# A nanobody against a bacterial nucleotidyltransferase domain

The starting design is a nanobody (VHH) that sits on a largely helical face of its target, a bacterial polymerase beta nucleotidyltransferase domain-containing protein.

Target sequence: MDKNIGIAITKYLDLIKEKYSNIESAYLFGSYAKGKTTDDSDIDLALIFTILDDSRRFDVQVQLMLLASKIDSRIEPHPISREDFNSGNPFVVEIKKTGIEIAA

Starting nanobody: QVQLQESGGGLVQAGGSLRLSCAASGRTSSINPIGWFRQAPGTEREFVAAITWSDGSTYYADSVKGRFTISIDKAKNTVYLQMNSLKPEDTAVYYCAAFIYYSRVHTKTYWGQGTQVTVSS

Backbone model:
């Protein structure tokens, strides 16, 4: 993992945990996890919430992007409930297969 | 797969008004939410306002509440930001951002190229 993005990710996780106490894990995925980056590549982060109601999903998305803009605008947060992360959804399967879990 | 084109920026005196537009094209059926961020030179990009495509719920940064109004025209795939009572502190490049919601686990953000708003004192 690129040391510069590792610093940005750590700062971001520290910041979002001040607002959300129920984030249990995070995964780096996409181009940075696969080593196929350009200068314009997003830093894709899956953020696993113990509970994430559908009624709150878009509000959480907006707040997570707001916080990302304070750290590194390349960060693209993907809030996912624990329930959905344990599903057989092909997108989640790919994250578990190719992603890098970030120690919190 | 989604392109966003902002317009409506310009130079305005403090106390004035501007209306920004963001036209979305391409695969727009999954946009939810859509909104505006802004960035002044030497600062971090900050959230301004957002609206959900599905039910019209609005979100505003505290710094713009009561002065800015976000709205949407679904038929034109266009979001508007009406900016009233403008202050020099509102000077920034304003970016449209669309969140494409493919599923509960798969989203992607698309950004416009930005439109400059300059508020002179």
């Amino acid at each position: 993992m690129d040391k510069n993005i590792g610093i940005a990710i750590t700062k971001y996780l520290d910041l979002i945990k001040e607002k959300y106490s129920n984030i249990e894990s995070a995964y780096l995925f996409g181009s940075y996890a696969k080593g196929k980056t350009t200068d314009d590549s997003d830093i894709d982060l899956a953020l696993i919430f113990t509970i994430l109601d559908d009624s709150r999903r878009f509000d959480v998305q907006v707040q997570l992007m707001l916080l990302a803009s304070k750290i590194d605008s390349r960060i693209e947060p993907h809030p996912i409930s624990r329930e959905d992360f344990n599903s057989g959804n092909p997108f989640v399967v790919e994250i578990k297969k190719t992603g890098i879990e970030i120690a919190a | 797969q989604v392109q966003l084109q902002e317009s409506g920026g310009g130079l305005v005196q403090a106390g004035g008004s501007l209306r920004l537009s963001c036209a979305a094209s391409g695969r727009t059926s999954s946009i939810n939410p859509i909104g505006w961020f802004r960035q002044a030179p030497g600062t971090e990009r900050e959230f301004v306002a957002a609206i959900t495509w599905s039910d019209g719920s609005t979100y505003y940064a505290d710094s713009v509440k009561g002065r800015f109004t976000i709205s949407i025209d679904k038929a034109k795939n266009t979001v508007y930001l009406q900016m009233n009572s403008l202050k020099p502190e509102d000077t920034a490049v304003y970016y449209c951002a669309a969140f494409i919601y493919y599923s509960r686990v798969h989203t992607k953000t698309y950004w416009g190229q930005g439109t400059q708003v300059t508020v002179s004192s």

Residues are numbered sequentially along each chain, without an antibody scheme. All structures and binding effects described here are computed, and none is measured.

The binder's CDR1, CDR2 and framework residues Phe37 and Phe47 lie along a target helix bearing Phe58, Asp59, Val62, Met65 and Leu66. CDR3 touches this helix too, and extends to the target's Asp84, a nonpolar patch around Phe91, and a strand at Glu76. Each step mutates the incumbent, the best design so far.

## 1. Y59H

In comparison to the starting design, the binder carrying Y59H shows a predicted loss of affinity. Tyr59, in CDR2, rests against the target's Asp59. The histidine variant cannot be placed reliably on the target, so its contacts offer no explanation. The mutation is dropped.

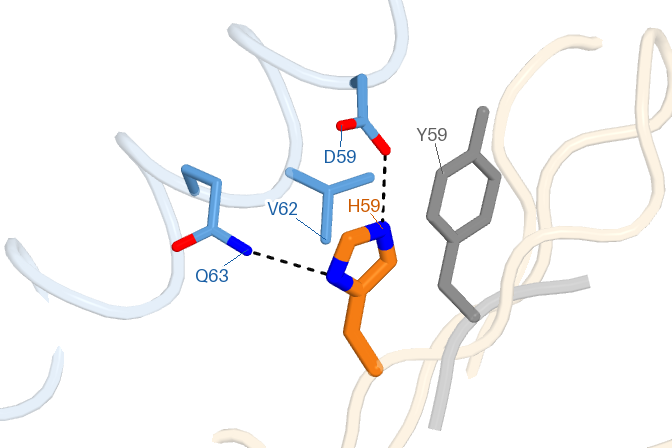
Y59H beside target Asp59, Val62 and Gln63, with the old side chain gray, the new one orange and target residues blue. Throughout, dashed lines are the polar contacts of just the one model drawn; the text goes by what most predictions agree on, which may be fewer bonds.

## 2. N32D, A50S and K108A

Upon mutation to N32D, A50S and K108A, the complex is predicted to form far less readily. Asn32 of CDR1 lies against target Phe58, while Ala50 of CDR2 and Lys108 of CDR3 only graze target Val62 and Glu76, respectively. The variant's position is uncertain, and no single mutation can be blamed. All are discarded.

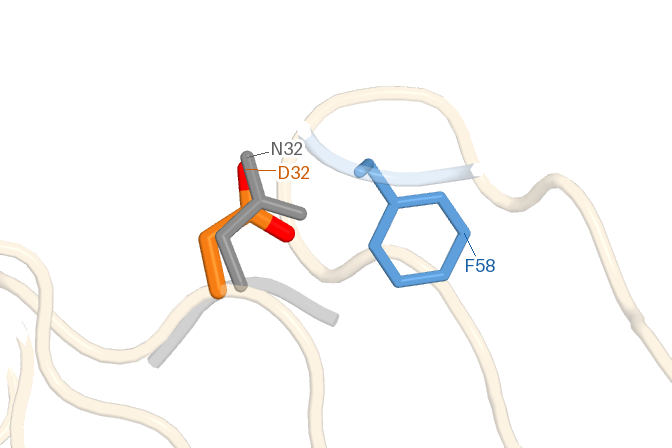
N32D beside target Phe58.

## 3. P33S

As for P33S, the binder is expected to bind worse. Pro33, in CDR1, meets the target's Phe58 and Val62. Serine is more polar and frees the backbone, and either change could matter, though there is no dependable model of the new complex. Proline stays.

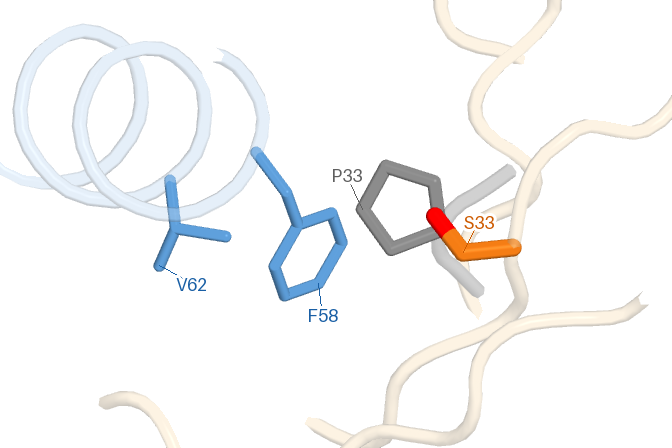
P33S with target Phe58 and Val62.

## 4. T109N

Relative to the incumbent, T109N lowers the computed affinity. Thr109, in CDR3, hydrogen-bonds to target Glu76 through both backbone and side chain. Asparagine is also a donor, but its geometry may suit this site less well; its contacts remain unresolved. The incumbent stands.

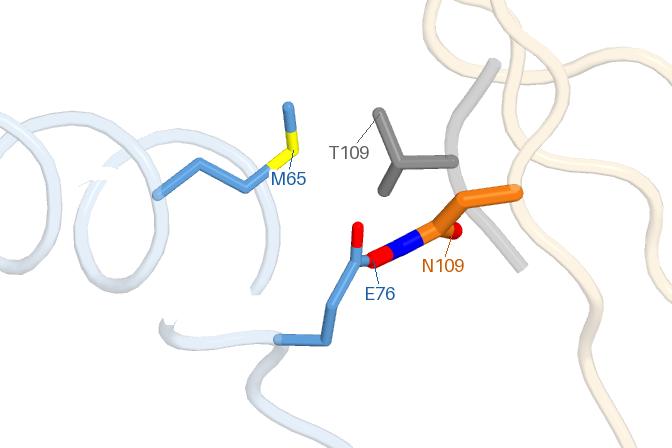
T109N with target Met65 and Glu76.

## 5. R104W, H106V and K108H

With R104W, H106V and K108H, all in CDR3, the modelled complex forms far less readily. Arg104 makes a salt bridge with target Asp84 and a backbone hydrogen bond to target Arg57. His106 leans on target Phe91, and Lys108 hardly reaches target Glu76. Tryptophan cannot keep the salt bridge, a plausible cost, but the mutations come together and yield no clear binding arrangement. None is kept.

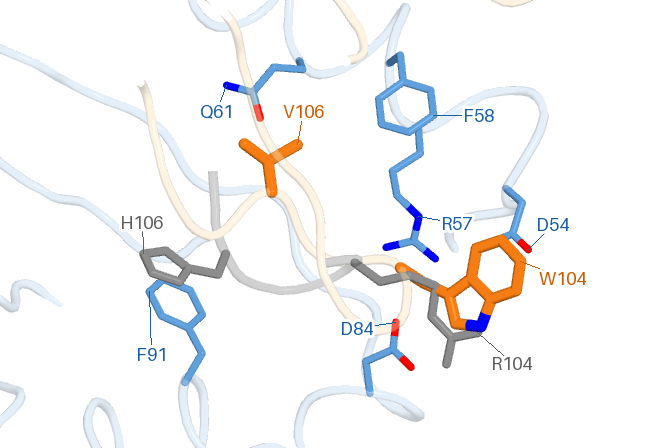
R104W and H106V among target Asp54, Arg57, Phe58, Gln61, Asp84 and Phe91.

## 6. T109R

With T109R, the binder is predicted to bind better. Arg109 keeps threonine's backbone hydrogen bond to target Glu76, and adds a salt bridge with target Asp42 and a hydrogen bond to the backbone of target Ser73. The binder's Phe47 also gains contact with target Met65. Length and positive charge, which neither threonine nor asparagine offers, probably suit this acidic region. This variant becomes the incumbent.

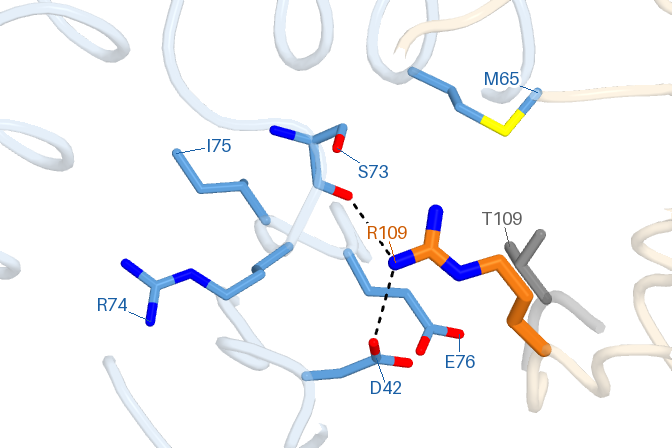
T109R with target Asp42, Met65 and the stretch from Ser73 to Glu76.

## 7. N32S, R104Y and T107R

Compared with the incumbent, the binder carrying N32S, R104Y and T107R shows a large predicted loss of affinity. Beforehand, Asn32 touches target Phe58, Arg104 pairs with target Asp84, and Thr107 of CDR3 skims target Gln61, Glu76 and His78. Afterwards no trustworthy placement emerges. Removing Arg104 again accompanies a severe loss, which is suggestive but does not isolate it. The set is dropped.

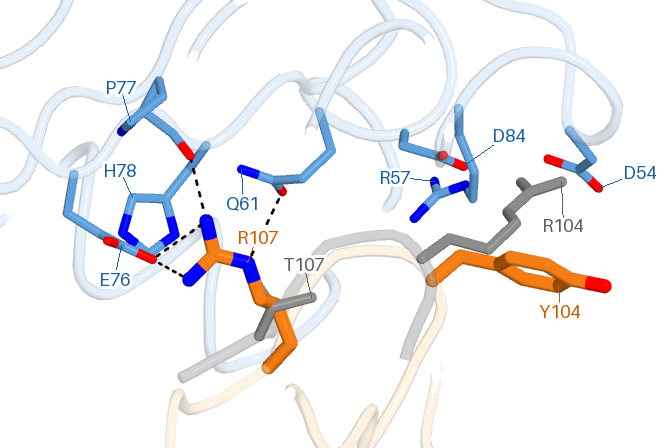
R104Y and T107R among target Asp54, Arg57, Gln61, Glu76, Pro77, His78 and Asp84.

## 8. Y59T

Upon Y59T, the computed complex forms about as readily as before. In the incumbent, Tyr59 hydrogen-bonds to target Asp59 and touches target Val62. Threonine keeps only the latter contact, while the binder's Pro33, Phe47 and Thr52 pick up target Gln61, Val62 and Phe58, respectively. These gains may offset the lost bond, and an aromatic ring seems dispensable here. Without an advantage, the mutation is not kept.

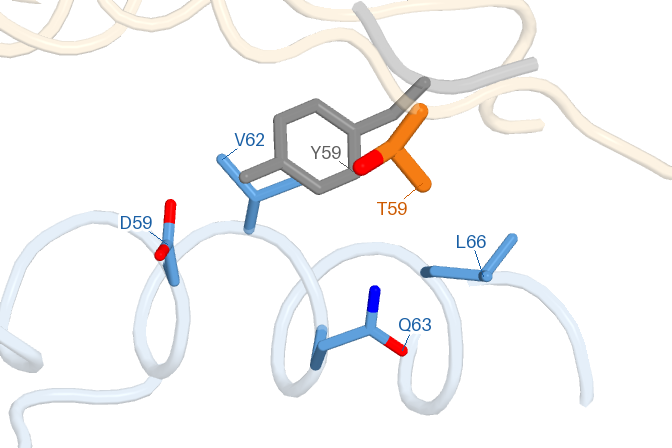
Y59T with target Asp59, Val62, Gln63 and Leu66.

## 9. T52L, Y59L and Y101F

As for T52L, Y59L and Y101F, the binder ends up with weaker predicted binding. In CDR2, Leu52 covers target Phe58 and Val62, where threonine only brushes Phe58. Leu59 touches target Val62, Gln63 and Leu66 but gives up the bond to Asp59. In CDR3, Phe101 keeps target Phe58 and loses Arg57, and the binder's Phe47 leaves target Met65. The added nonpolar contact apparently fails to repay these losses, and the incumbent stands.

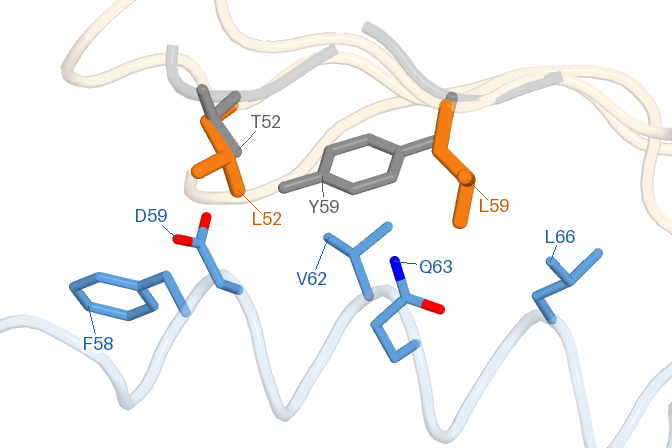
Y59L and T52L with target Phe58, Asp59, Val62, Gln63 and Leu66.

## 10. N32G

Against the incumbent, N32G brings a gain in computed affinity. Glycine retains little of asparagine's contact with target Phe58, but the binder's Pro33 and Thr52 now settle on that ring. Pro33 also reaches target Gln61, while Val105 loses target Ile80. Removing the side chain may let nearby residues fit the helix more closely. Gly32 is carried forward with Arg109.

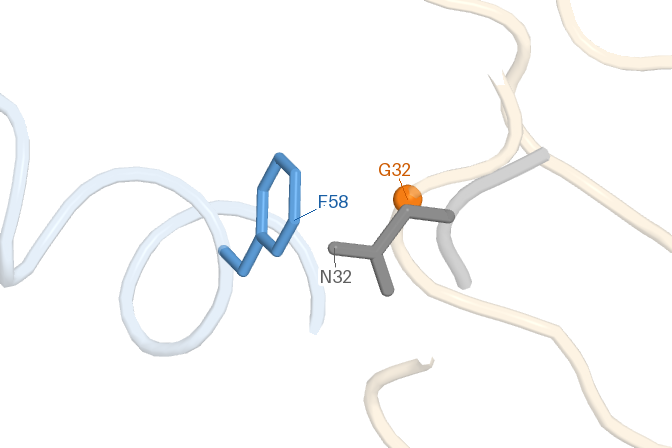
N32G beside target Phe58.

## 11. P33D, Y59R and H106I

With P33D, Y59R and H106I, the complex is predicted to form more readily. The nanobody shifts on the target. Asp33 keeps proline's contact with target Phe58 but not Gln61 or Val62. Arg59 lies on Phe58 and replaces the hydrogen bond to target Asp59 with a salt bridge. Residue 106 leaves target Phe91 for Arg57 and Gln61, and its backbone bonds to target His78.

In the framework, Phe37 gains target Val62 and Leu66, and Glu44 moves from the like-charged target Asp72 to Lys70. Better charge matching may contribute, but the credit belongs to the whole set, which enters the incumbent.

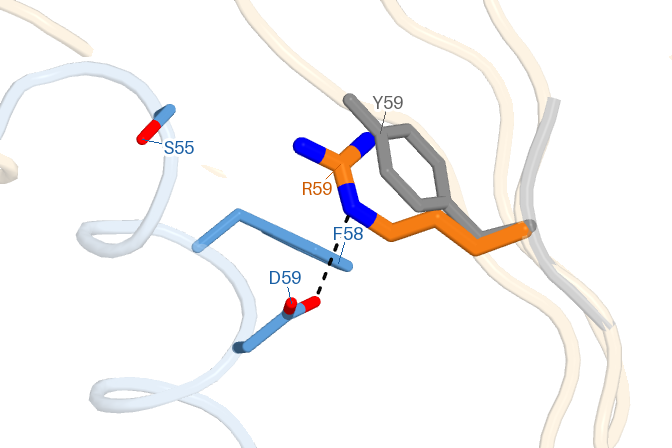
Y59R with target Ser55, Phe58 and Asp59, the old binder laid onto the new pose.

## 12. D33T, R59M and T107L

As for D33T, R59M and T107L, the binder is expected to bind far worse. Thr33 still touches target Phe58, and Met59 touches target Phe58 and Asp59 but cannot form the salt bridge. Thr107 rests on target Phe91, whereas leucine merely grazes His78. Lost charge pairing and looser packing could both contribute. All are rejected.

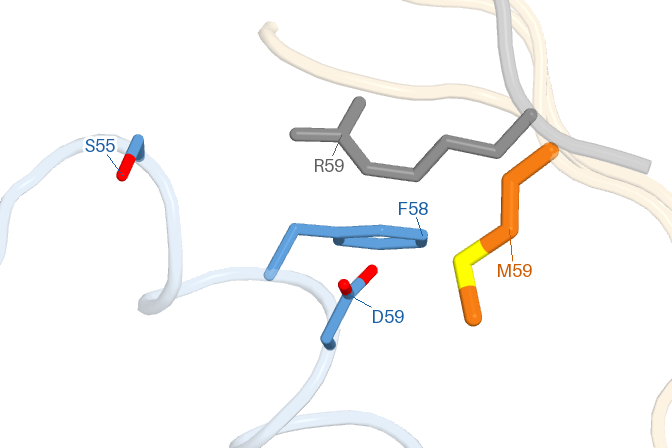
R59M with target Ser55, Phe58 and Asp59.

## 13. F99L

In comparison to the incumbent, the binder carrying F99L shows a large loss of predicted affinity. Phe99, in CDR3, sits against target Phe58, Gln61 and Met65, and leucine touches the same residues, although the binder's Ile106 loses target Arg57. The contacts hardly explain so large an effect; the flat ring may fill this site better than a branched chain. Phenylalanine stays.

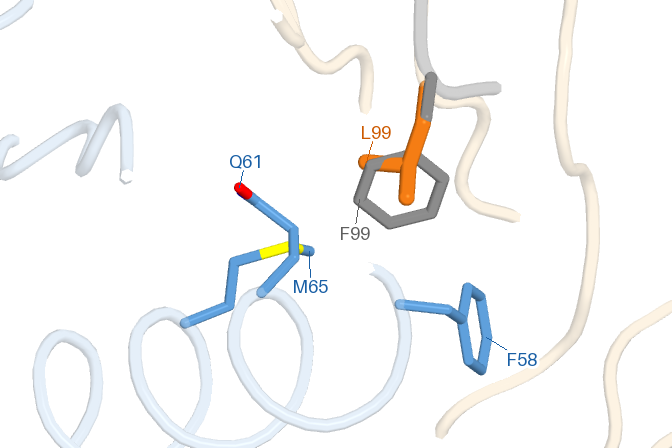
F99L with target Phe58, Gln61 and Met65.

## 14. R109T

Upon the reversion R109T, the modelled complex forms about as readily. Both residues touch target Met65 and make a backbone hydrogen bond to target Glu76. In the shifted arrangement, Arg109 no longer pairs with target Asp42, which may explain why its earlier advantage has faded. The incumbent keeps arginine.

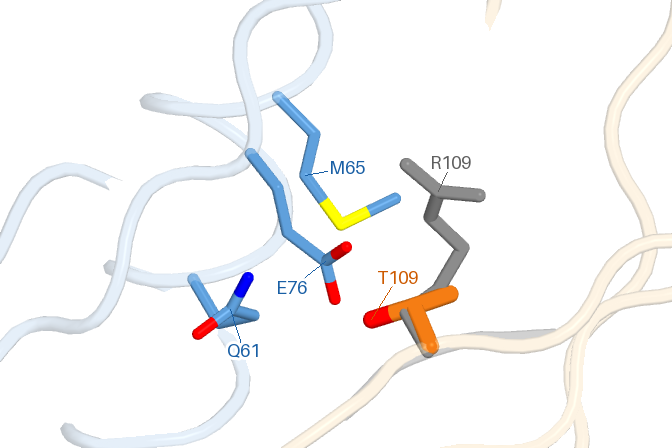
R109T with target Gln61, Met65 and Glu76.

## 15. G32D

With G32D, the binder ends up with stronger predicted binding. Neither residue makes a lasting contact with the target, so the effect is presumably indirect. The binder's Tyr101 gains contact with target Arg57 and a hydrogen bond to Gln61, Phe47 moves from target Val62 to Phe58, and Tyr102 releases target Asn89. Asp32 also appears in the rejected set of step 2, a reminder that a group's result does not settle the worth of each member. Here it is kept.

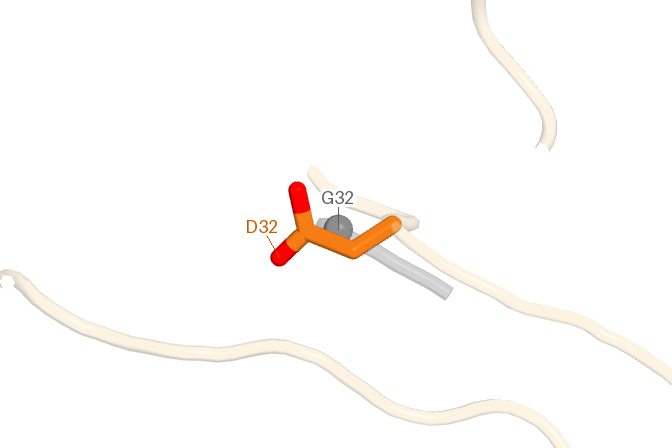
G32D, with no target residue close enough to be drawn.

## 16. F99Y

Relative to the incumbent, F99Y causes a large drop in computed affinity. Tyrosine keeps target Phe58 and Gln61 but loses Met65, and the binder's Tyr101 loses its hydrogen bond to target Gln61. The added hydroxyl probably fits poorly here. Together with F99L, this suggests a site sensitive to both shape and polarity. The mutation is dropped.

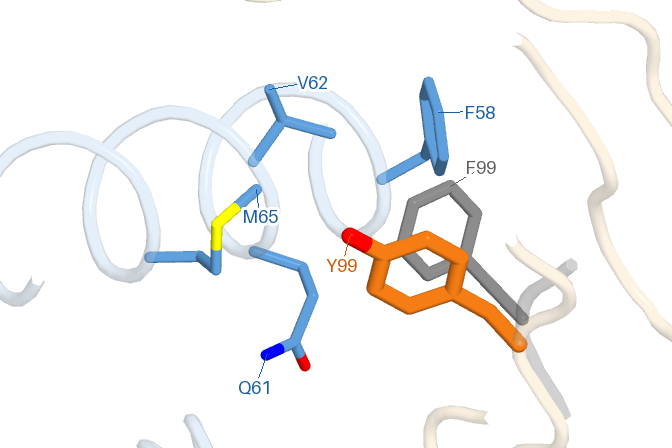
F99Y with target Phe58, Gln61, Val62 and Met65.

## The final design and what the target favors

The best design comes from step 15 and is predicted to bind far better than the start. It carries N32D (by way of glycine), P33D, Y59R, H106I and T109R.

Final nanobody: QVQLQESGGGLVQAGGSLRLSCAASGRTSSIDDIGWFRQAPGTEREFVAAITWSDGSTRYADSVKGRFTISIDKAKNTVYLQMNSLKPEDTAVYYCAAFIYYSRVITKRYWGQGTQVTVSS

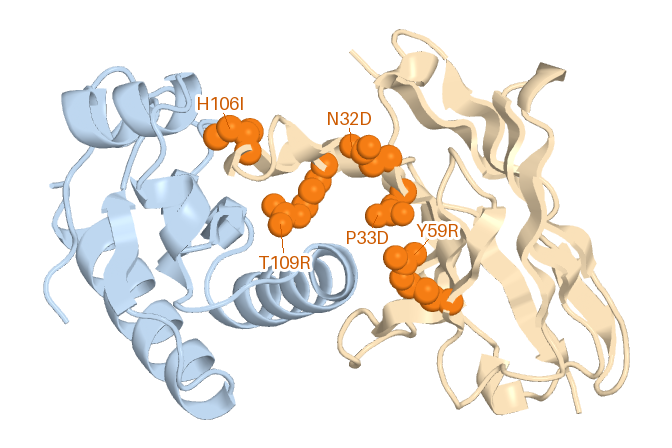
The final complex, with the target pale blue, the binder pale orange and side chains that differ from the start as orange spheres.

The predictions favor nonpolar cover for the target's Phe58, Val62, Met65 and Leu66, supplied by the binder's Phe37, Phe47, Phe99 and Trp111. Position 99 shows the clearest preference, for phenylalanine over both leucine and tyrosine. The binder's Val105 and Ile106 cover a second patch around target Phe91, while Tyr101 hydrogen-bonds to target Gln61.

Around these patches, the models favor complementary charge: Arg104 with target Asp54 and Asp84, Glu44 with target Lys70, and Arg109 with target Glu76, although threonine does about as well at 109 after the shift. Aspartate is favored at 32 in this setting without steady contact. Asp33, Arg59 and Ile106 are supported only as a group, and the final model shows Arg59 on target Phe58 without its salt bridge. The predictions argue against replacing Phe99 and, less certainly, against removing Arg104 or trading the binder's polar contacts for extra hydrophobic surface.